# Editing a nanobody against a UPF0033 domain-containing protein

Target, a UPF0033 domain-containing protein: MSDFKVAPDGLEVAAVLDAKGLSCPMPLLRTKKEIGKLKSGEILQVDGTDPGSRNDIPGWCERAGHEYLGEKEESGYISFFIKKG

Starting nanobody, numbered sequentially along the chain: EVQLVESGGGLVQPGGSLRLSCAASGVISGNYAMGWFRQAPGKGREFVATHTRLFGRDRTNYADSVKGRFTISRDNAGNSVYLQMNSLRAEDTAVYYCLFIGVKVSDYEEDPQYWGQGTQVTVSS

Modelled complex:
Amino acid sequence: MSDFKVAPDGLEVAAVLDAKGLSCPMPLLRTKKEIGKLKSGEILQVDGTDPGSRNDIPGWCERAGHEYLGEKEESGYISFFIKKG
Amino acid sequence: EVQLVESGGGLVQPGGSLRLSCAASGVISGNYAMGWFRQAPGKGREFVATHTRLFGRDRTNYADSVKGRFTISRDNAGNSVYLQMNSLRAEDTAVYYCLFIGVKVSDYEEDPQYWGQGTQVTVSS
Repeated sequence: MSDFKVAPDGLEVAAVLDAKGLSCPMPLLRTKKEIGKLKSGEILQVDGTDPGSRNDIPGWCERAGHEYLGEKEESGYISFFIKKG
Repeated sequence: EVQLVESGGGLVQPGGSLRLSCAASGVISGNYAMGWFRQAPGKGREFVATHTRLFGRDRTNYADSVKGRFTISRDNAGNSVYLQMNSLRAEDTAVYYCLFIGVKVSDYEEDPQYWGQGTQVTVSS
């Protein structure tokens, strides 16, 4: 079963990165840059249209020591939520 | 350090085909993306296609404008990627640049990016 993690409602995000229209690996590279600006515990929202990010972002979070909170499907894009470790 | 050399460009009729090659010098390992961007006269660089290897997974990605017509592939034994371009159109006319990105796990490390010098593709009757 290949279900994707759904993010909780009501998250307070510190920043929103617009990565819509970008293809792998660009959403991940932008995510790394933006999360580097945040403090531990802050949440980054990444909005993207690249389906590969549904695997890349959680995979990177696990290896980099960030908490992947999940995604939310929107109209024409997906929002990804990452808590900085 | 990686150096990239593109080849295979040229003049072709609409509906024709070309195959671009990008040879990388140096060691390519770990997590990376390698692929193609293009630049038409008076425009910025536009994404075309990538092959990525991230966390043990290989994927290909295409711009909507080239899906079904272009195929990116990789040399199993070497450090090369190829772009097979079929059903070429006048709007595909551009300089095609190879790009390599080394993807680091640590967000404290730079993700090095290298560009080739480009190869001209001209699609004209």

All structures and outcomes here are computed rather than measured, so even plausible effects on binding remain predictions.

## 1. What does Asp111Asn do?

Result: The edit is predicted to be tolerated, and the starting design remains the reference, the best so far. In CDR3, Asn111 still rests against target Leu29 and replaces a salt bridge to target Lys32 with a hydrogen bond. The charge seems dispensable here.

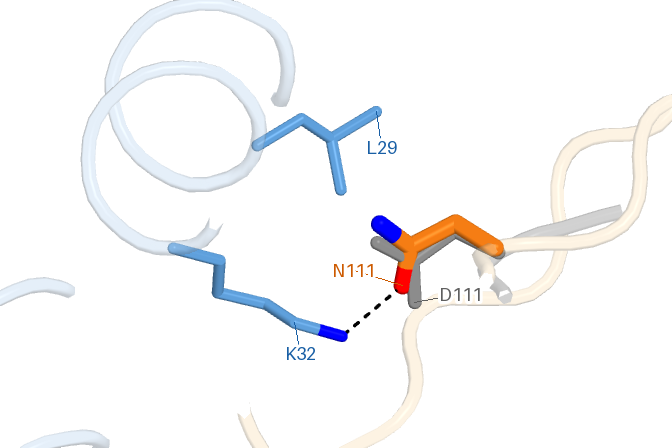
Asp111Asn beside target Leu29 and Lys32, with the old side chain gray, the new one orange and target residues blue. These views use one predicted model apiece and draw its polar contacts as dashes; the description keeps to bonds found in a majority of the models.

## 2. How do Arg57Ser and Val103Phe fare?

Result: Predicted affinity is about level, so neither is kept. CDR2's Ser57 gives up arginine's contact with target Asn55, while CDR3's Phe103 reaches beyond target Leu29 to Leu28, Lys32 and Trp60. Gain and loss may cancel.

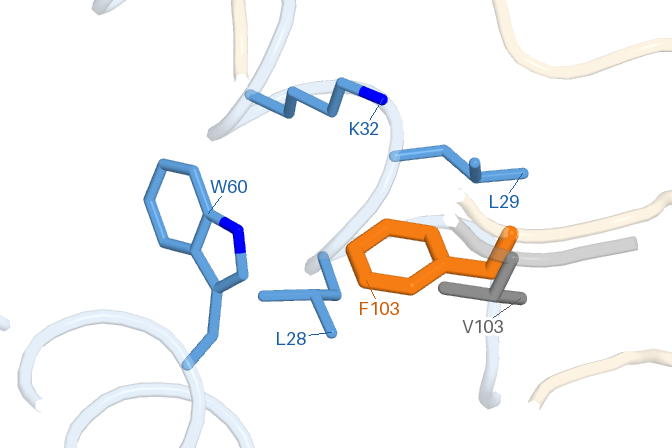
Val103Phe with target Leu28, Leu29, Lys32 and Trp60.

## 3. What follows from Leu54His and Val105Phe?

Result: The modelled interface deteriorates sharply, and the reference stands. Binder Leu54 lay against target Asp56, and Val105 against target Arg63 and Ala64. Either ring might crowd its site, but the mutant has no reliable placement to examine.

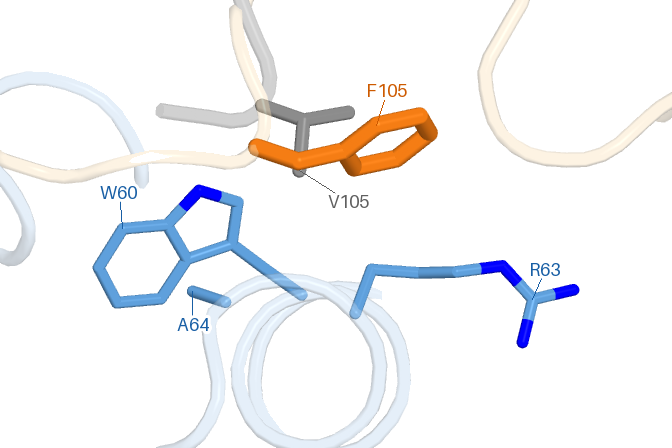
Val105Phe with target Trp60, Arg63 and Ala64.

## 4. What about Phe55Trp with Asp107Trp?

Result: This mutant outperforms in silico and becomes the reference. CDR2's Trp55 keeps phenylalanine's contacts with target Leu28, Trp60 and Arg63 and adds Asp56 and Gly59. It also hydrogen-bonds to the Asp56 backbone, which a phenyl ring cannot do. CDR3's Trp107 leaves target Trp60 and a hydrogen bond with His66 for Lys32, Ile35 and Gly36. Either edit could drive the gain.

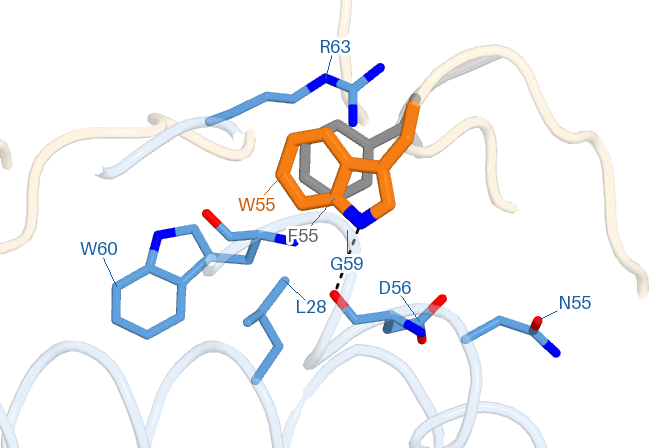
Phe55Trp with target Leu28, Asp56, Gly59, Trp60 and Arg63.

## 5. How do Thr52Arg and Asp111Pro compare?

Result: The pair is predicted to be severely damaging and is dropped; its position on the target is uncertain. Arginine may be too long for the spot where binder Thr52 met target Cys24, and proline cannot reproduce the salt bridge to target Lys32.

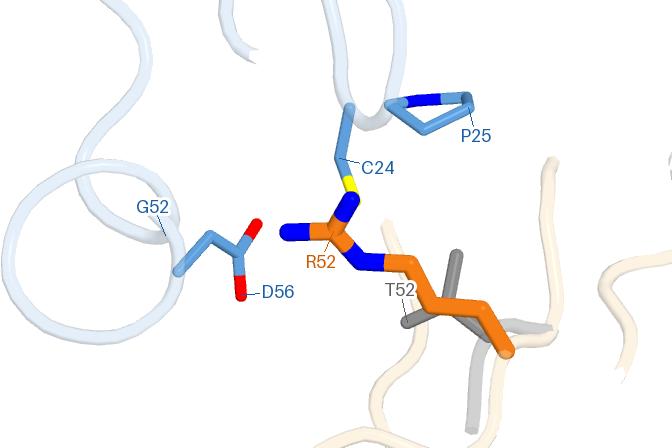
Thr52Arg overlaid on the reference pose, near target Cys24, Pro25 and Asp56.

## 6. What happens with Ser106Tyr and Asp111Gly?

Result: Predicted affinity is far lower, with no dependable model of the complex, so the reference stays. Binder Ser106 only grazed target Lys32, whereas Asp111 formed a salt bridge with it. Glycine removes that side chain and may loosen CDR3, though the bulky tyrosine could also be responsible.

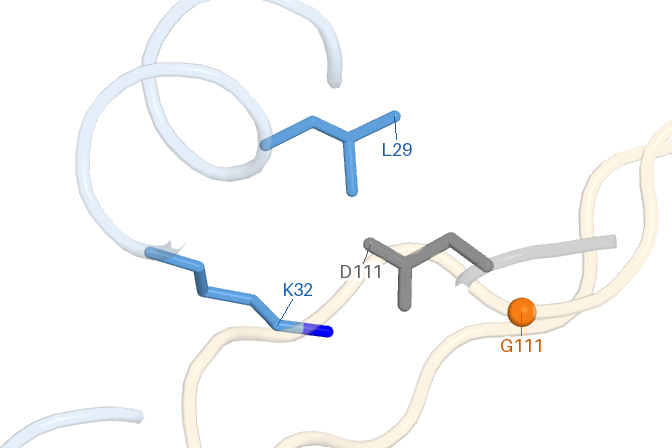
Asp111Gly overlaid on the reference pose, beside target Leu29 and Lys32.

## 7. What comes of Leu54Lys and Lys104Glu?

Result: The mutant underperforms badly in silico, finds no convincing fit and is discarded. Binder Leu54 touched target Asp56, so lysine might seem complementary, but burying a charge can be costly. Binder Lys104 bonded to target Lys32 through its backbone, which leaves the effect of reversing its charge unclear.

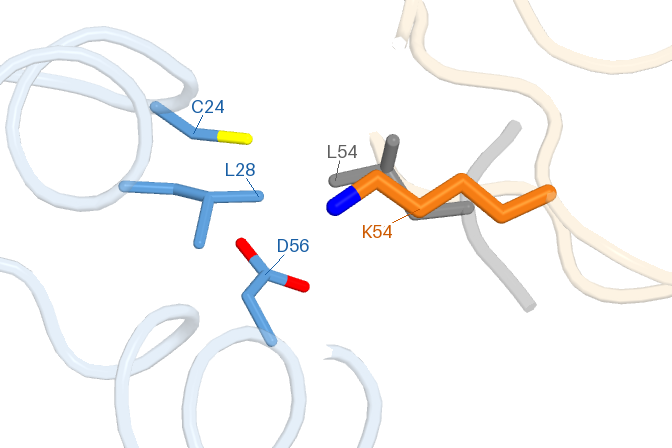
Leu54Lys overlaid on the reference pose, near target Cys24, Leu28 and Asp56.

## 8. And Leu54Glu with Ser106Gly?

Result: Predicted affinity falls steeply, leaving the reference unchanged and the mutant's placement unresolved. Glutamate could repel target Asp56, and glycine may make CDR3 too flexible. The three Leu54 replacements together suggest a hydrophobic preference, although each came with another edit.

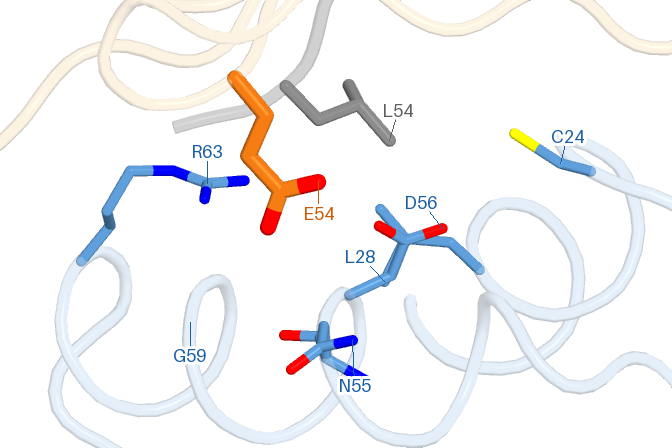
Leu54Glu with target Cys24, Leu28, Asp56 and Arg63.

## 9. What do Ile101Val and Val103Met change?

Result: The modelled interface deteriorates, and neither CDR3 edit is retained. The shorter Val101 keeps target Leu29 but loses Pro25, while Met103 extends from Leu29 to Pro25 and Leu28. That wider reach apparently cannot replace isoleucine's fit, or brings a cost of its own.

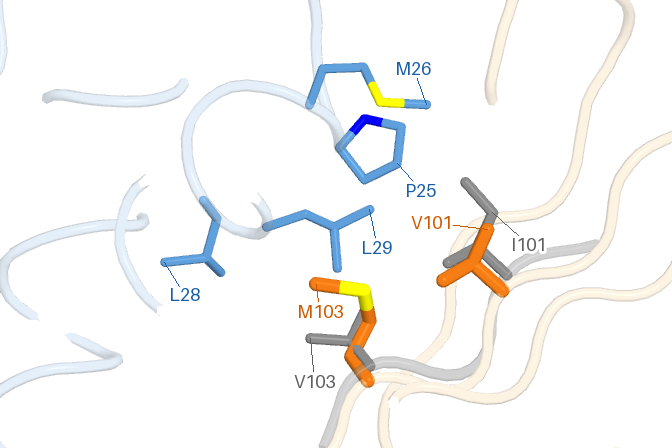
Val103Met and Ile101Val with target Pro25, Met26, Leu28 and Leu29.

## 10. How do Ile101Thr and Val105Thr perform?

Result: Together they are predicted to be damaging, so the reference holds. Both threonines preserve the old contacts, Thr101 with target Pro25 and Leu29, and Thr105 with target Trp60, Arg63 and Ala64. Their hydroxyls may suit this packing poorly, and binder Trp55 also loses its hydrogen bond.

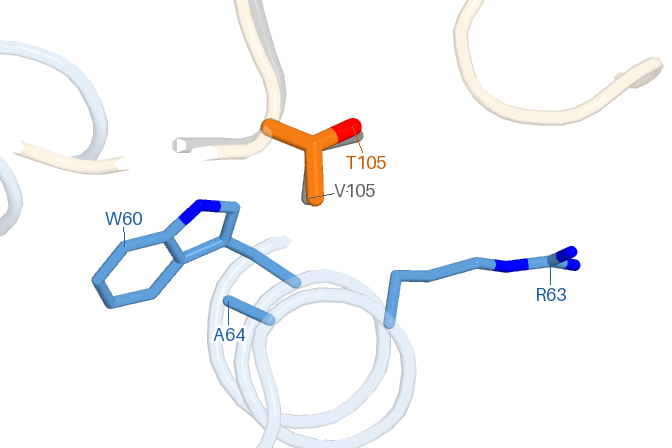
Val105Thr with target Trp60, Arg63 and Ala64.

## 11. What is the effect of Ala33Ser and Thr52Val?

Result: The modelled interface improves, and both edits enter the reference. CDR1's Ser33 still meets target Pro25, CDR2's Val52 still meets target Cys24, and binder Val103 gains contact with Pro25. Exchanging threonine's hydroxyl for a methyl plausibly suits the nonpolar cysteine, but the edits' contributions cannot be separated.

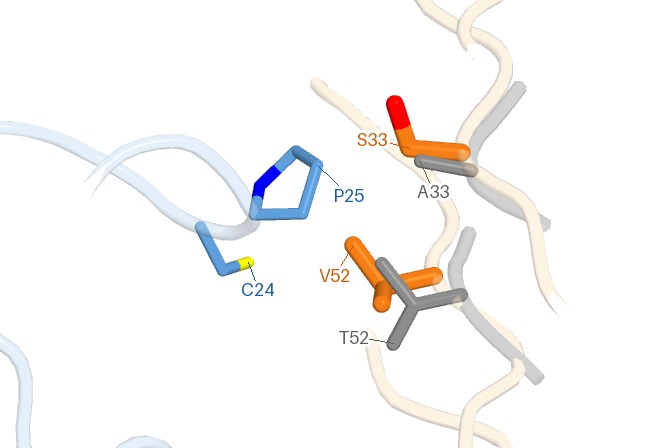
Thr52Val and Ala33Ser with target Cys24 and Pro25.

## 12. Where do Arg59Asp and Asp111Tyr lead?

Result: Predicted affinity is much lower, no trustworthy arrangement emerges, and both are set aside. They remove two salt bridges, from binder Arg59 to target Asp56 and from binder Asp111 to target Lys32. The new Asp59 may also repel its predecessor's partner.

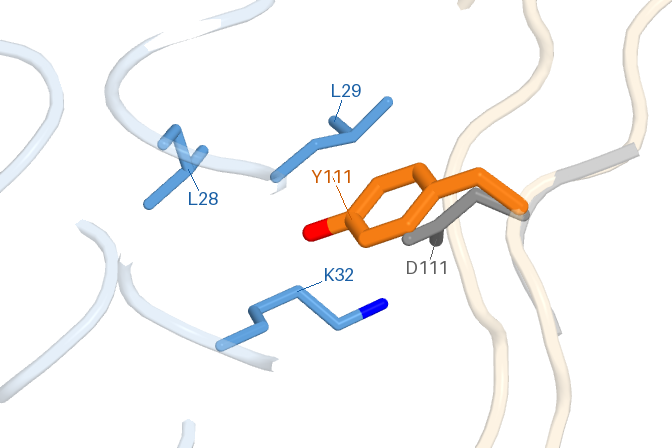
Asp111Tyr overlaid on the reference pose, near target Leu28, Leu29 and Lys32.

## 13. What does Ile101Glu do alone?

Result: It underperforms in silico and is not adopted. Isoleucine lightly brushed target Pro25, Met26 and Leu29; glutamate packs against Leu29 only, and binder Trp55 loses packing against target Leu28 and Asp56. A charge probably suits this hydrophobic patch poorly. With the valine and threonine mutants, this suggests that position 101 needs both size and nonpolar character.

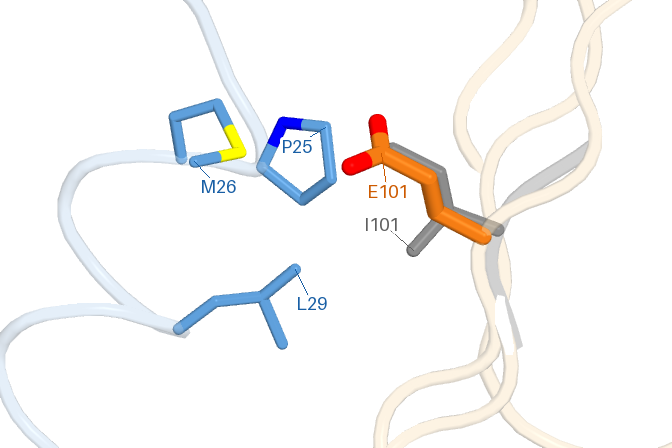
Ile101Glu with target Pro25, Met26 and Leu29.

## 14. How do Trp55Phe and Trp107Pro turn out?

Result: Predicted affinity is lower, so both tryptophans stay. Phe55 loses the packing and backbone hydrogen bond with target Asp56. Pro107 abandons target Ile35 and Gly36 and scarcely reaches Lys32. Either loss could explain the decline.

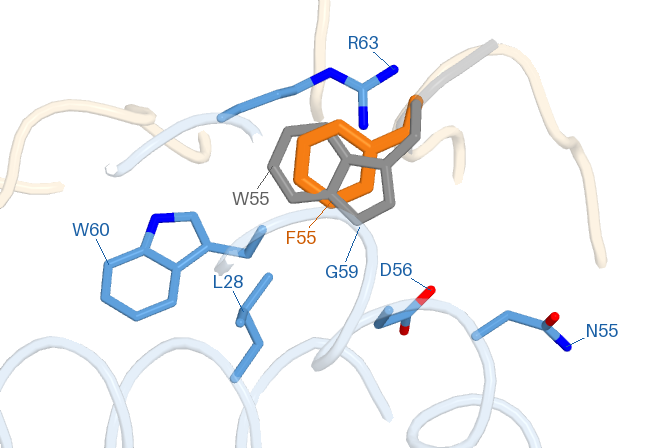
Trp55Phe with target Leu28, Asp56, Gly59, Trp60 and Arg63.

## 15. What about Ser33Val with Trp107Asn?

Result: The pair is predicted to be tolerated without advantage, and the reference is unchanged. Val33 keeps the contact with target Pro25. Asn107 loses target Gly36, but packs against Lys32 and Ile35 and hydrogen-bonds to His66. A polar bond can apparently stand in for aromatic bulk here.

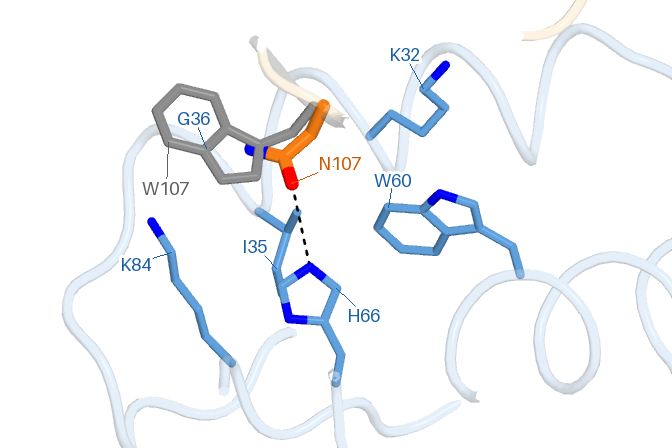
Trp107Asn with target Lys32, Ile35, Gly36 and His66.

## 16. What follows from Ser33Arg and Trp107Thr?

Result: This mutant underperforms by a wide margin in silico and is dropped, with no credible docking. Alanine, serine and valine all fitted against target Pro25, so arginine may be too large. Threonine could also forfeit tryptophan's packing against target Ile35 and Gly36.

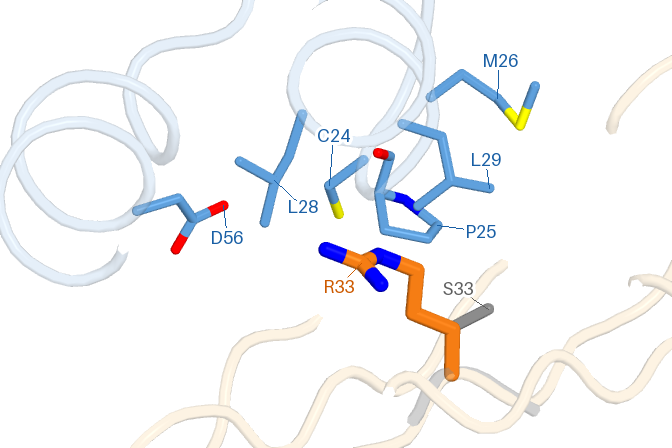
Ser33Arg overlaid on the reference pose, near target Cys24, Pro25 and Met26.

## 17. What does Trp107Glu do?

Result: The edit is predicted to be advantageous and joins the reference. Glu107 retains target Ile35 and Gly36, adds Lys32 and Trp60, and hydrogen-bonds to His66. Neighbouring binder Tyr108 gains a hydrogen bond to target Lys84. Longer than aspartate or asparagine, glutamate seems able to combine tryptophan's packing with their polar bond.

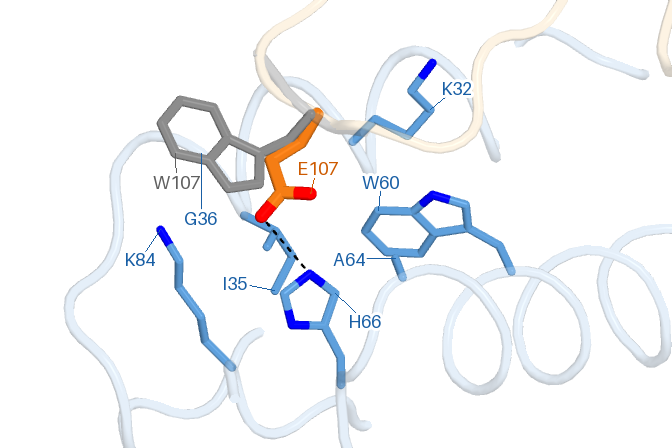
Trp107Glu with target Lys32, Ile35, Gly36, Trp60, His66 and Lys84.

## What does this target want from a binder?

The best design carries Ala33Ser, Thr52Val, Phe55Trp and Asp107Glu, and far outperforms the start in silico, with a confidently modelled interface.

Final sequence: EVQLVESGGGLVQPGGSLRLSCAASGVISGNYSMGWFRQAPGKGREFVATHVRLWGRDRTNYADSVKGRFTISRDNAGNSVYLQMNSLRAEDTAVYYCLFIGVKVSEYEEDPQYWGQGTQVTVSS

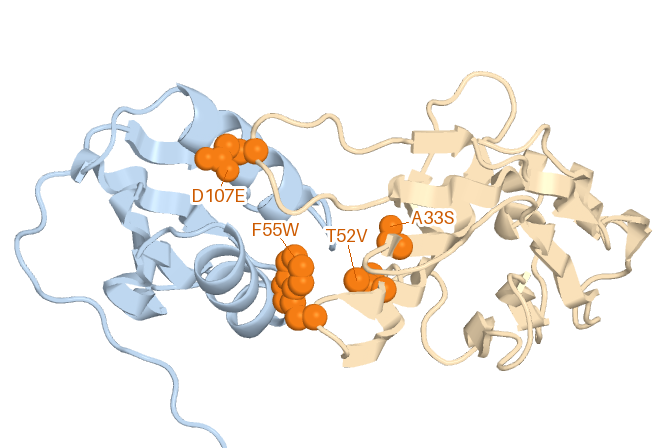
The final complex, with the target pale blue, the binder pale orange and side chains that differ from the start as orange spheres.

Against target Cys24, Pro25 and Leu29, the predictions favor a small residue at binder position 33 and nonpolar Val52, Ile101 and Val103, with framework Phe47 beside target Ser23. Along the target helix spanning Asp56 to Ala64, they favor binder Leu54, Val105, the large hydrogen-bonding Trp55, and Arg59 for its salt bridge.

On the polar side, they favor binder Glu107 reaching target His66, with Tyr108 bonding to target Lys84. Target Lys32 takes a backbone bond from binder Lys104 and pairs with aspartate or asparagine at binder position 111.

The predictions argue against charge at binder positions 54 and 101, arginine at 33 or 52, changing Val105, reversing Arg59's charge, and removing the small polar side chain at 111. Apart from Ile101Glu, these cautions rest on paired edits and are correspondingly tentative.